# Nanobody variants against a DUF1090 protein

The target is a DUF1090 domain-containing protein from Alteromonadales. Its site is a helical surface where hydrophobic side chains lie among charged ones, many of them acidic.

Target sequence: MKVDYKLGLFILVCVSSNAFASASDCRDLKACERKFCEINYQLSIAKSNNNEFKVDGLTKALKYAKENCSIQGLRDDLLDKIDDKMADIEGYRQDLNEAESDNETDKIEKYQRKIKEKEEDISELEIELAELQ

Starting nanobody (VHH): EVQLVESGGGLVQPGGSLRLSCAASGFLLRIAWNSWVRQAPGKGLEWIGVIFMDGSTDYNPSLKSLVTISRDNSKNTLYLQMNSLRAEDTATYYCARNSYAGKPWDVGGITIWGQGTTVTVSS

Backbone model:
């Protein structure tokens, strides 16, 4: 466990104006701190909308994140997402090969487009992964 | 920043050997299709070969006996081994990342280019 669990900090954090009031300042934070900031921002929106279901869910998500977030865990999550996108590309490659075999031009263009969309998704995830290092 | 940086070029005598390196940053070589491409002075681009995700390779048939592509995933580094070099192998050598949507040998489908390293084969 590597979060700041000093309960004295707990009291000070509750009194001070914190990132909870900042709409999009989370982007300047890194790793787990950005994740906490993003959950708190969504929590503030859910509270302002009186959405008790979302408030309950986000409160639990924040507690879980503070207890479990690590740099290695965030890296593993990104790698899993990249692997999922690669699996999609592998499927579209099979479809593309079949379309090429059958000389089905509309399907060839369709699957090339789907692959390129997944390549863009992977590139964004790879950038996030590099920022964690 | 996504980058490919080649190194290892220089002057080599005919008949000699040279190994080029390409360090990747900002993406994982283990999941990429990566090519080597060269351009002789005043000439067009010539595709040398590609390494796929599973480590298998495919080569330009005219160069297949002279080159070997390999990868070290732990260093995120791509290599080009060249043997029996000739004057006509003088060129700038690029490593590259291919799109999965194209043919492996199609240089028009390359999405990321390195800056290149120059190899001069001369007595």
């Amino acid at each position: 466990m590597k979060v700041d669990y000093k309960l004295g900090l707990f009291i000070l954090v509750c009194v001070s104006s914190n990132a909870f009031a900042s709409a999009s300042d989370c982007r300047d934070l890194k790793a787990c701190e950005r994740k906490f900031c993003e959950i708190n921002y969504q929590l503030s929106i859910a509270k302002s909308n009186n959405n008790e279901f979302k408030v309950d869910g986000l409160t639990k998500a924040l507690k879980y994140a503070k207890e479990n977030c690590s740099i290695q865990g965030l890296r593993d999550d990104l790698l899993d997402k990249i692997d999922d996108k690669m699996a999609d590309i592998e499927g579209y490659r099979q479809d593309l090969n079949e379309a090429e075999s059958d000389n089905e031009t509309d399907k060839i263009e369709k699957y090339q487009r789907k692959i390129k969309e997944k390549e863009e998704d992977i590139s964004e995830l790879e950038i996030e992964l590099a920022e964690l290092q | 920043e996504v980058q490919l940086v080649e190194s290892g070029g220089g002057l080599v005598q005919p008949g000699g050997s040279l190994r080029l390196s390409c360090a990747a940053s900002g993406f994982l070589l283990r999941i990429a299709w990566n090519s080597w491409v060269r351009q002789a002075p005043g000439k067009g681009l010539e595709w040398i070969g590609v390494i796929f995700m599973d480590g298998s390779t495919d080569y330009n048939p005219s160069l297949k006996s002279l080159v070997t592509i390999s990868r070290d995933n732990s260093k995120n580094t791509l290599y080009l081994q060249m043997n029996s070099l000739r004057a006509e192998d003088t060129a700038t050598y690029y490593c590259a990342r291919n799109s999965y949507a194209g043919k492996p040998w199609d240089v028009g489908g390359i999405t990321i280019w390195g800056q290149g390293t120059t190899v001069t084969v001369s007595s």

All structures here are computer models, and every effect on binding is predicted from them, not measured. Each trial alters the incumbent, the best design so far. Changes are always in the binder, and numbering is sequential along each chain.

## Trial 1: Ser99 to Asn

Problem: What follows from changing Ser99 to Asn in CDR3?

Solution: The change is computed to be strongly unfavorable. Serine hydrogen-bonds to target Glu119, whereas the variant cannot be placed reliably. Asparagine may be too large here. The start remains the incumbent.

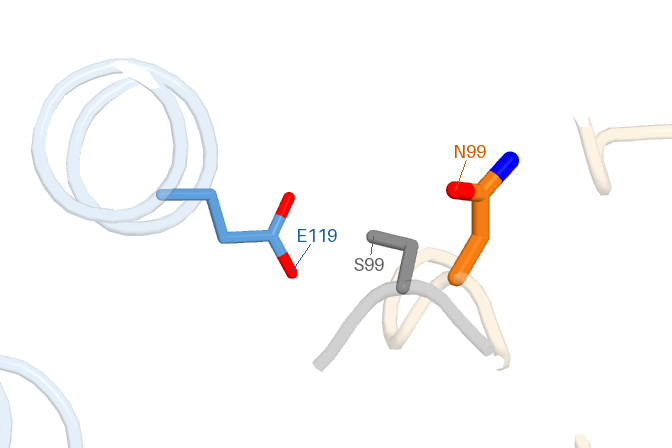
Ser99 to Asn, overlaid on the earlier pose near target Glu119, with the old side chain gray, the new orange and target residues blue. Here and below, any dashes link polar atoms that lie close in one sampled model; the text goes by what most predictions agree on, which may be fewer bonds.

## Trial 2: Leu28 to Asn

Problem: How does Leu28 to Asn fare in CDR1?

Solution: It is predicted to be harmful, so leucine stays. Leu28 rests against target Leu129, and its backbone hydrogen-bonds to target Glu126. The variant's pose is uncertain; a polar amide probably suits that hydrophobic neighbor poorly.

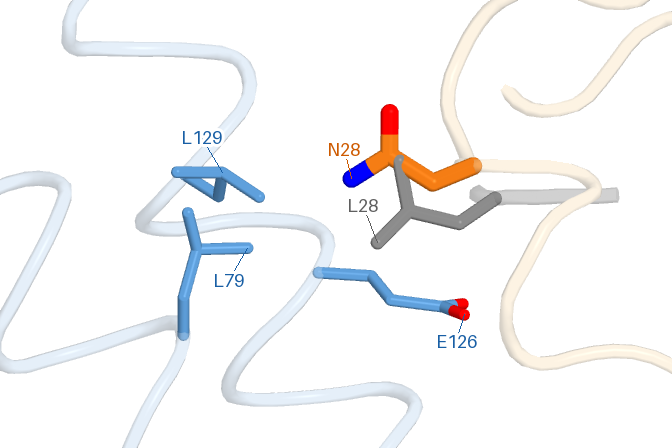
Leu28 to Asn, with target Leu79, Glu126 and Leu129.

## Trial 3: Ala101 to Asp

Problem: What does Ala101 to Asp do in CDR3?

Solution: It is predicted to be very harmful and is dropped. Alanine nestles against target Gln112, Ile115 and Lys116, with a backbone hydrogen bond to Gln112. Aspartate yields no dependable pose, suggesting that a carboxylate fits badly despite the nearby lysine.

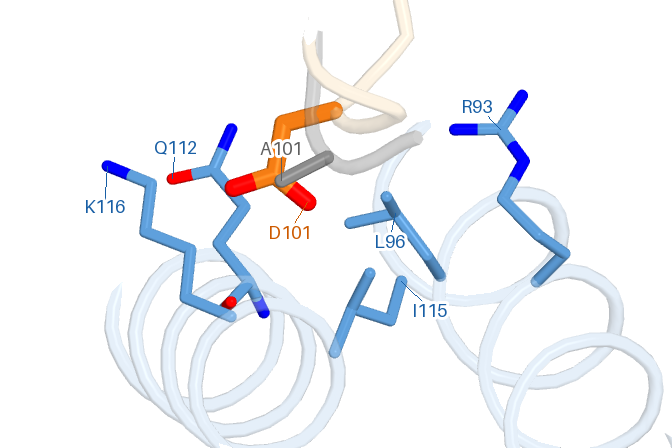
Ala101 to Asp, overlaid on the earlier pose near target Gln112, Ile115 and Lys116.

## Trial 4: Tyr100 to Met

Problem: How does Tyr100 to Met in CDR3 compare?

Solution: Computed to be favorable, it gives a new incumbent. Methionine keeps tyrosine's contacts with target Met86, Ile89 and Glu119 and adds a backbone hydrogen bond to target Arg93. Its flexibility may help the loop settle. Meanwhile, binder Ile31 shifts from target Met86 to Glu126, and binder Arg30 loses its salt bridge to target Asp83.

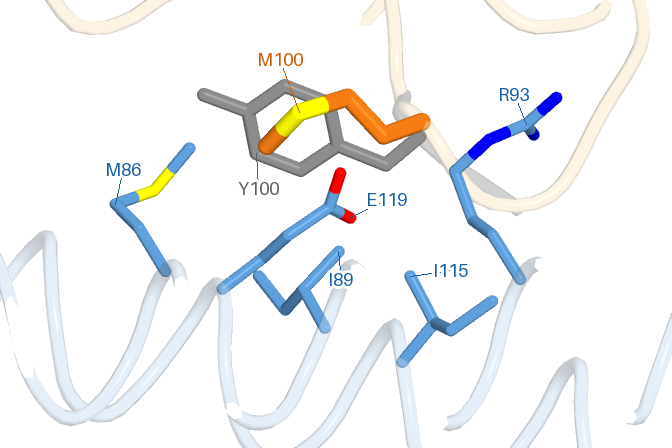
Tyr100 to Met, with target Met86, Ile89, Arg93 and Glu119.

## Trial 5: Ser99 to Asn

Problem: With Met100 now beside it, how does Ser99 to Asn fare?

Solution: Again it is computed to be strongly unfavorable. Serine's hydrogen bond to target Glu119 gives way to an uncertain pose, so Ser99 stays.

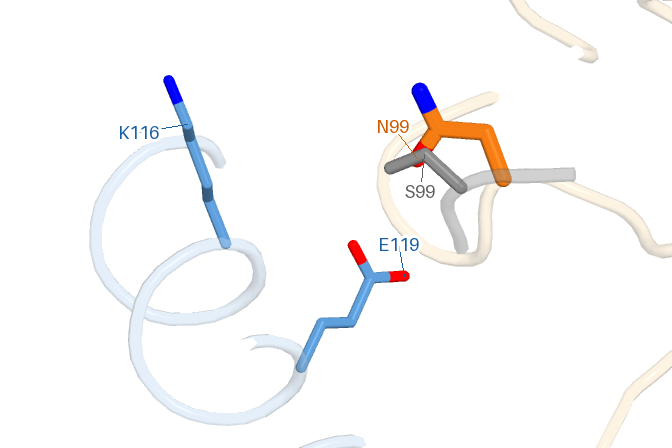
Ser99 to Asn, with target Lys116 and Glu119.

## Trial 6: Arg97 to His

Problem: What comes of Arg97 to His in CDR3?

Solution: It is predicted to be harmless but no gain, and the incumbent stands. Arginine's salt bridge to target Glu126 disappears, and histidine finds no lasting partner, while binder Ile31 regains target Met86. The bridge seems dispensable.

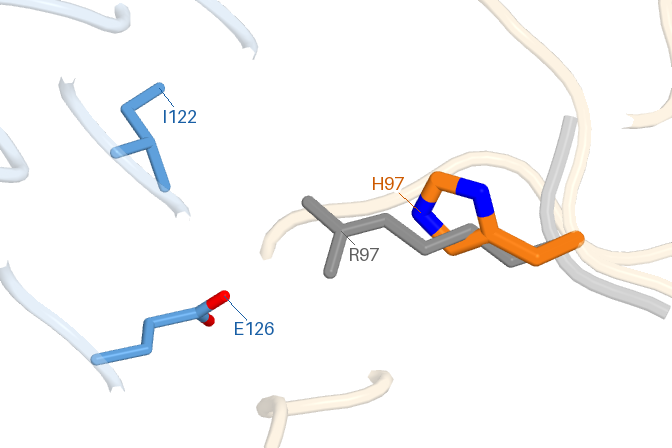
Arg97 to His, with target Ile122 and Glu126.

## Trial 7: Met100 to Trp

Problem: What is the effect of Met100 to Trp?

Solution: The change is computed to be neutral, so methionine stays. Tryptophan keeps the same contacts and also reaches target Ile122, while binder Ile31 trades target Glu126 for Met86. A large ring evidently fits, without a net advantage.

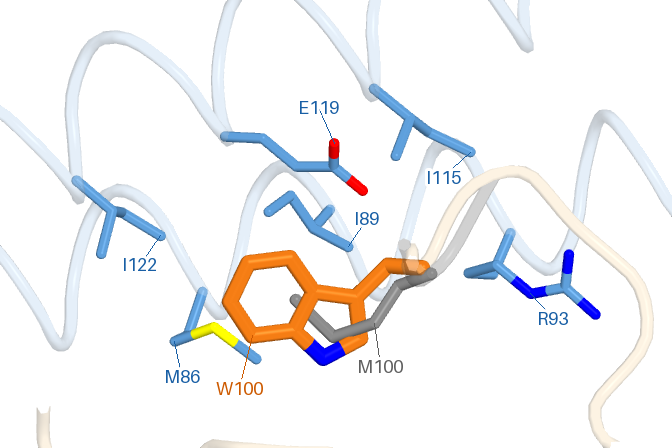
Met100 to Trp, with target Met86, Ile89, Glu119 and Ile122.

## Trial 8: Ile31 to Tyr

Problem: How does the design respond to Ile31 to Tyr in CDR1?

Solution: The change is predicted to be helpful and is kept. Isoleucine touches target Ile82 and Glu126; tyrosine lies against target Ile82 and Met86 and hydrogen-bonds to Asp83. A ring bearing a hydroxyl may suit this partly hydrophobic, partly acidic patch. Binder Arg97 loses its salt bridge.

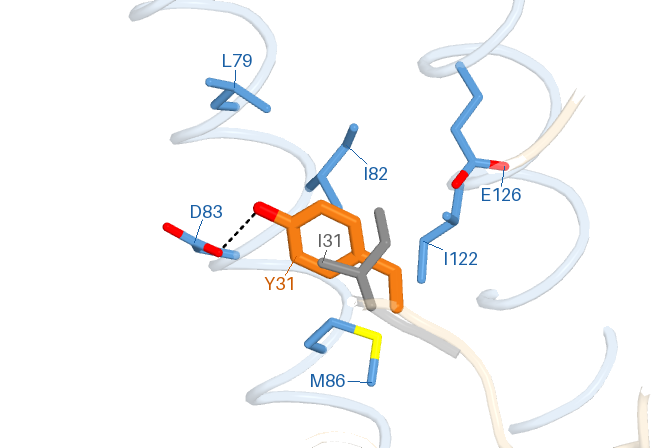
Ile31 to Tyr, with target Ile82, Asp83, Met86 and Glu126.

## Trial 9: Met100 to Tyr

Problem: With Tyr31 in the binder, what does Met100 to Tyr do?

Solution: The reversal is computed to be unfavorable, and Met100 remains. Both residues touch target Met86, Ile89 and Glu119 and make the same backbone hydrogen bonds, so the contacts do not explain the difference.

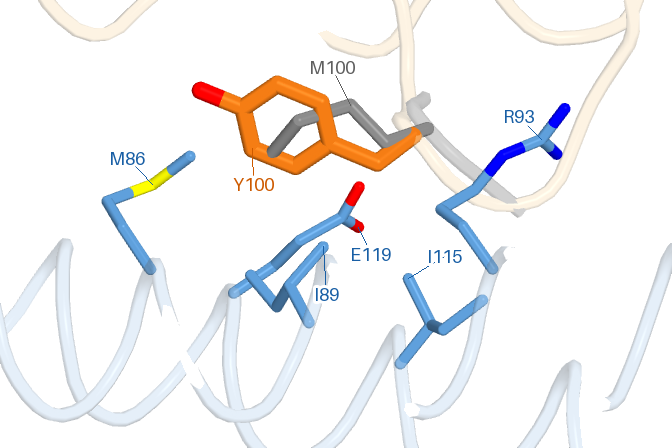
Met100 to Tyr, with target Met86, Ile89, Arg93 and Glu119.

## Trial 10: Ser99 to Arg

Problem: What happens with Ser99 to Arg?

Solution: It is predicted to be very harmful and is set aside. Arginine could in principle pair with target Glu119, serine's hydrogen-bond partner, but no reliable pose emerges. Size may matter more here than complementary charge.

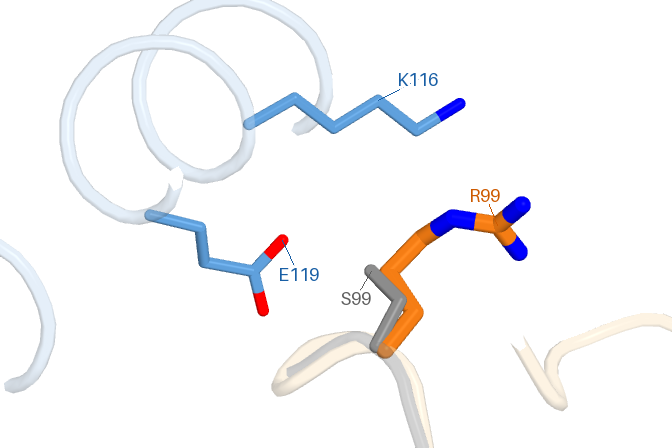
Ser99 to Arg, overlaid on the earlier pose near target Lys116 and Glu119.

## Trial 11: Trp33 to Glu

Problem: How does Trp33 to Glu fare in CDR1?

Solution: It is computed to be unfavorable, so tryptophan stays. Packing against target Arg93 becomes a salt bridge, and binder Met100 shifts its packing from target Glu119 to Arg93. A broad ring against arginine may be worth more than a charge pair competing with water.

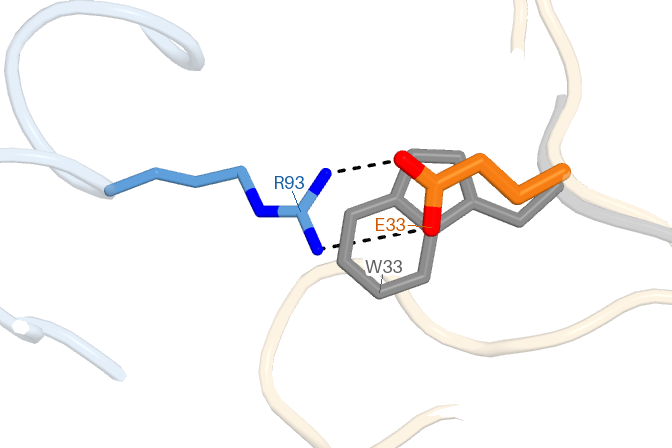
Trp33 to Glu, with target Arg93.

## Trial 12: Leu28 to Asn, Ser99 to Arg, Met100 to Lys

Problem: What do Leu28 to Asn, Ser99 to Arg and Met100 to Lys do together?

Solution: The set is predicted to be very harmful and is dropped. The old residues contact target Glu126, Glu119, Met86 and Ile89; the variant has no trustworthy placement. The first two changes each fare poorly alone, and lysine's share is unknown.

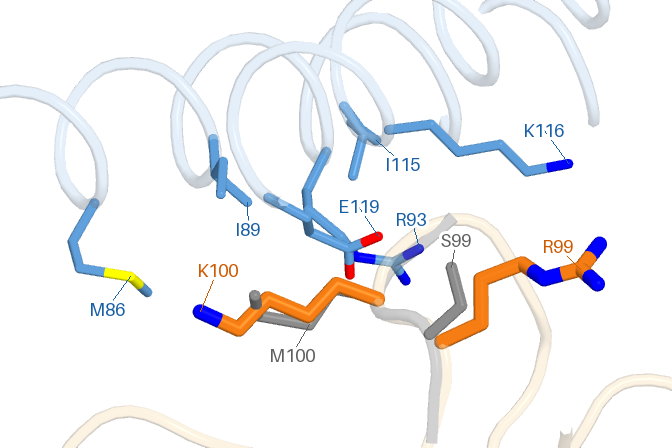
Met100 to Lys and Ser99 to Arg, overlaid on the earlier pose near target Met86, Ile89 and Glu119.

## Trial 13: Tyr31 to Trp, Asn98 to His, Ala101 to Glu

Problem: What comes of combining Tyr31 to Trp, Asn98 to His and Ala101 to Glu?

Solution: The combination is computed to be strongly unfavorable, and the incumbent holds. Beforehand, Tyr31 hydrogen-bonds to target Asp83, Asn98 in CDR3 grazes target Glu119, and Ala101 sits against target Ile115. Afterward the pose is uncertain. An acid at 101 echoes trial 3, but no single change can be blamed.

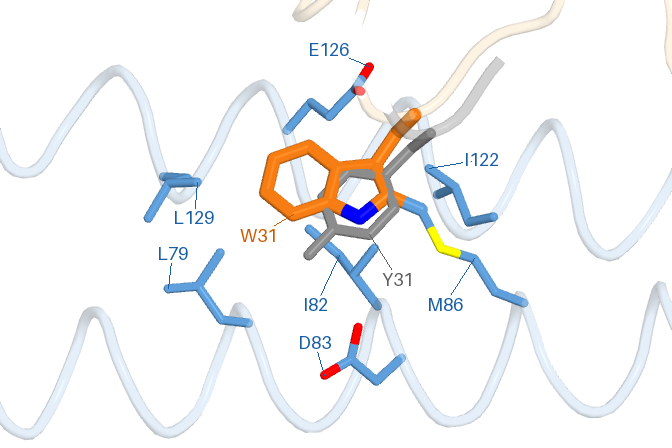
Tyr31 to Trp, with target Ile82, Asp83 and Met86.

## Trial 14: Gly102 to Tyr

Problem: What is the effect of Gly102 to Tyr in CDR3?

Solution: Predicted to be helpful, it joins the incumbent. Glycine only brushes target Arg93, whereas tyrosine leans on target Gln112 and hydrogen-bonds to Lys116. The added side chain probably helps by extending the interface.

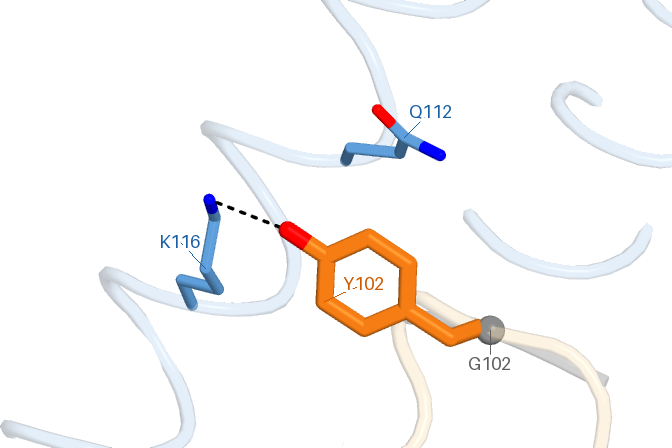
Gly102 to Tyr, with target Gln112 and Lys116.

## Trial 15: Thr111 to Ile

Problem: How does Thr111 to Ile in CDR3 compare?

Solution: It is predicted to be harmless, without benefit, and is not kept. Neither residue contacts the target consistently, which likely explains the tie.

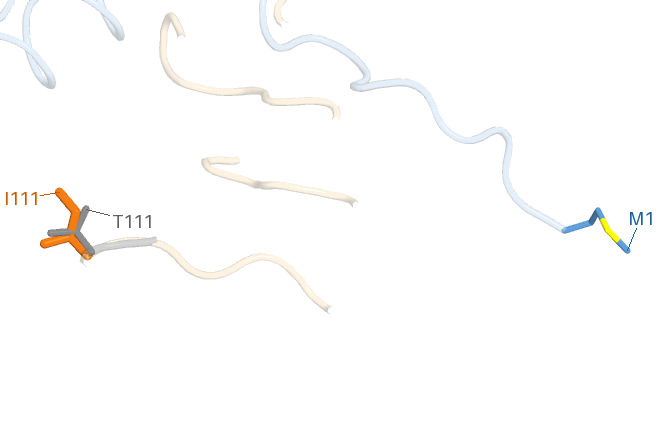
Thr111 to Ile, with target Met1.

## Trial 16: Phe27 to Ile, Leu28 to Ile, Tyr31 to Ser

Problem: What do Phe27 to Ile, Leu28 to Ile and Tyr31 to Ser do together in CDR1?

Solution: The set is computed to be favorable and is carried forward. Ile27 presses on target Glu126, which phenylalanine only skims. Ile28 keeps the backbone bond to that glutamate and touches target Leu129. Ser31 retains target Met86 and hydrogen-bonds to Glu126, giving up tyrosine's contacts with target Leu79, Ile82 and Asp83.

Elsewhere, binder Arg30 regains target Asp83, binder Met53 reaches target Glu90, and binder Met100 leaves target Met86. The loop may fit better as a whole, though no change can be credited alone.

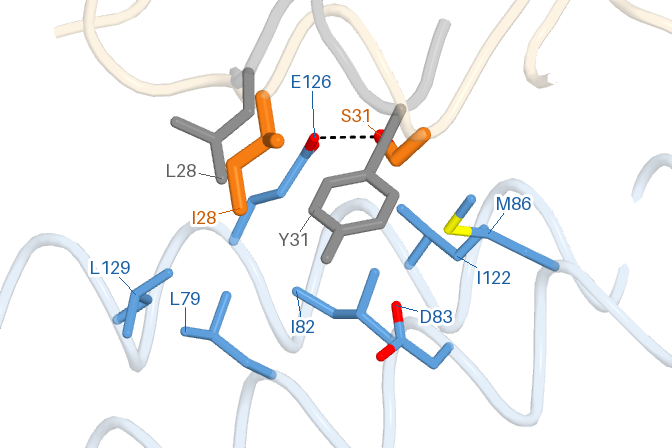
Tyr31 to Ser and Leu28 to Ile, with target Asp83, Met86, Glu126 and Leu129.

## Trial 17: Gly26 to Arg, Arg30 to Leu, Ser99 to Asp

Problem: What follows from Gly26 to Arg and Arg30 to Leu in CDR1, plus Ser99 to Asp?

Solution: Together they are predicted to be very harmful and are dropped. Gly26 grazes target Glu126, while Arg26 reaches target Ala130. Leu30 forfeits the salt bridge to target Asp83 and scarcely meets Met86. Asp99 puts a negative charge beside target Glu119 in place of a hydrogen bond. Binder Ile28 gains packing against target Glu126, and binder Tyr102 leaves target Gln112. Repulsion and the lost bridge are plausible causes, but neither is isolated.

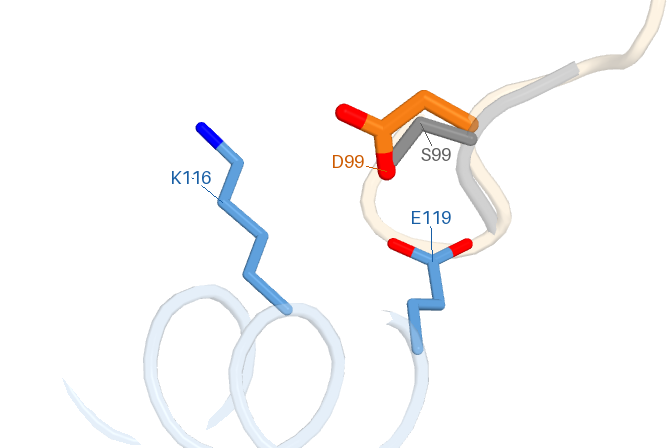
Ser99 to Asp, with target Lys116 and Glu119.

## What this target wants from a binder

The best design comes from trial 16 and is predicted to be far more favorable than the start. It carries Phe27 to Ile, Leu28 to Ile, Ile31 to Ser, Tyr100 to Met and Gly102 to Tyr.

Final sequence: EVQLVESGGGLVQPGGSLRLSCAASGIILRSAWNSWVRQAPGKGLEWIGVIFMDGSTDYNPSLKSLVTISRDNSKNTLYLQMNSLRAEDTATYYCARNSMAYKPWDVGGITIWGQGTTVTVSS

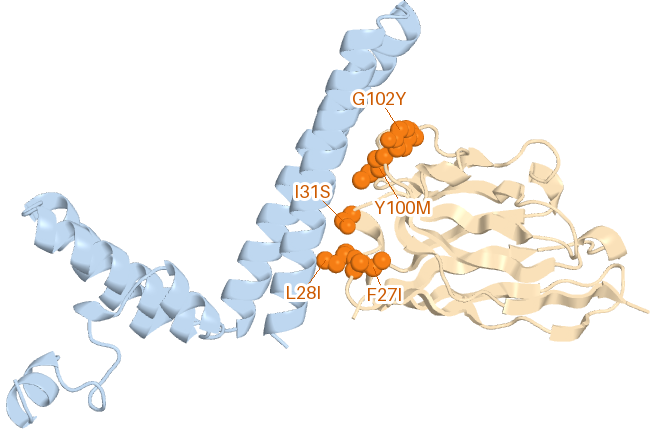
The final complex, with the target pale blue, the binder pale orange and side chains that differ from the start as orange spheres.

In CDR3, the predictions favor a small hydrogen-bonding serine at 99 facing target Glu119, and a compact alanine at 101 against target Gln112, Ile115 and Lys116. At 100 they prefer hydrophobic methionine to tyrosine beside target Ile89, with tryptophan about level with methionine. Tyrosine at 102 adds packing and a hydrogen bond to target Lys116.

In CDR1, they favor a hydrophobic residue at 28 near target Leu129 and tryptophan at 33 against target Arg93. Ile27, Ile28 and Ser31 are favored as a group around target Glu126, with binder Arg30 pairing with target Asp83.

Binder positions 97 and 111 tolerate the changes tried. The predictions argue against asparagine or arginine at 99, asparagine at 28, aspartate at 101, glutamate at 33 and, less certainly, an acid beside target Glu119. On this surface, an opposite charge nearby does not appear to make up for lost fit.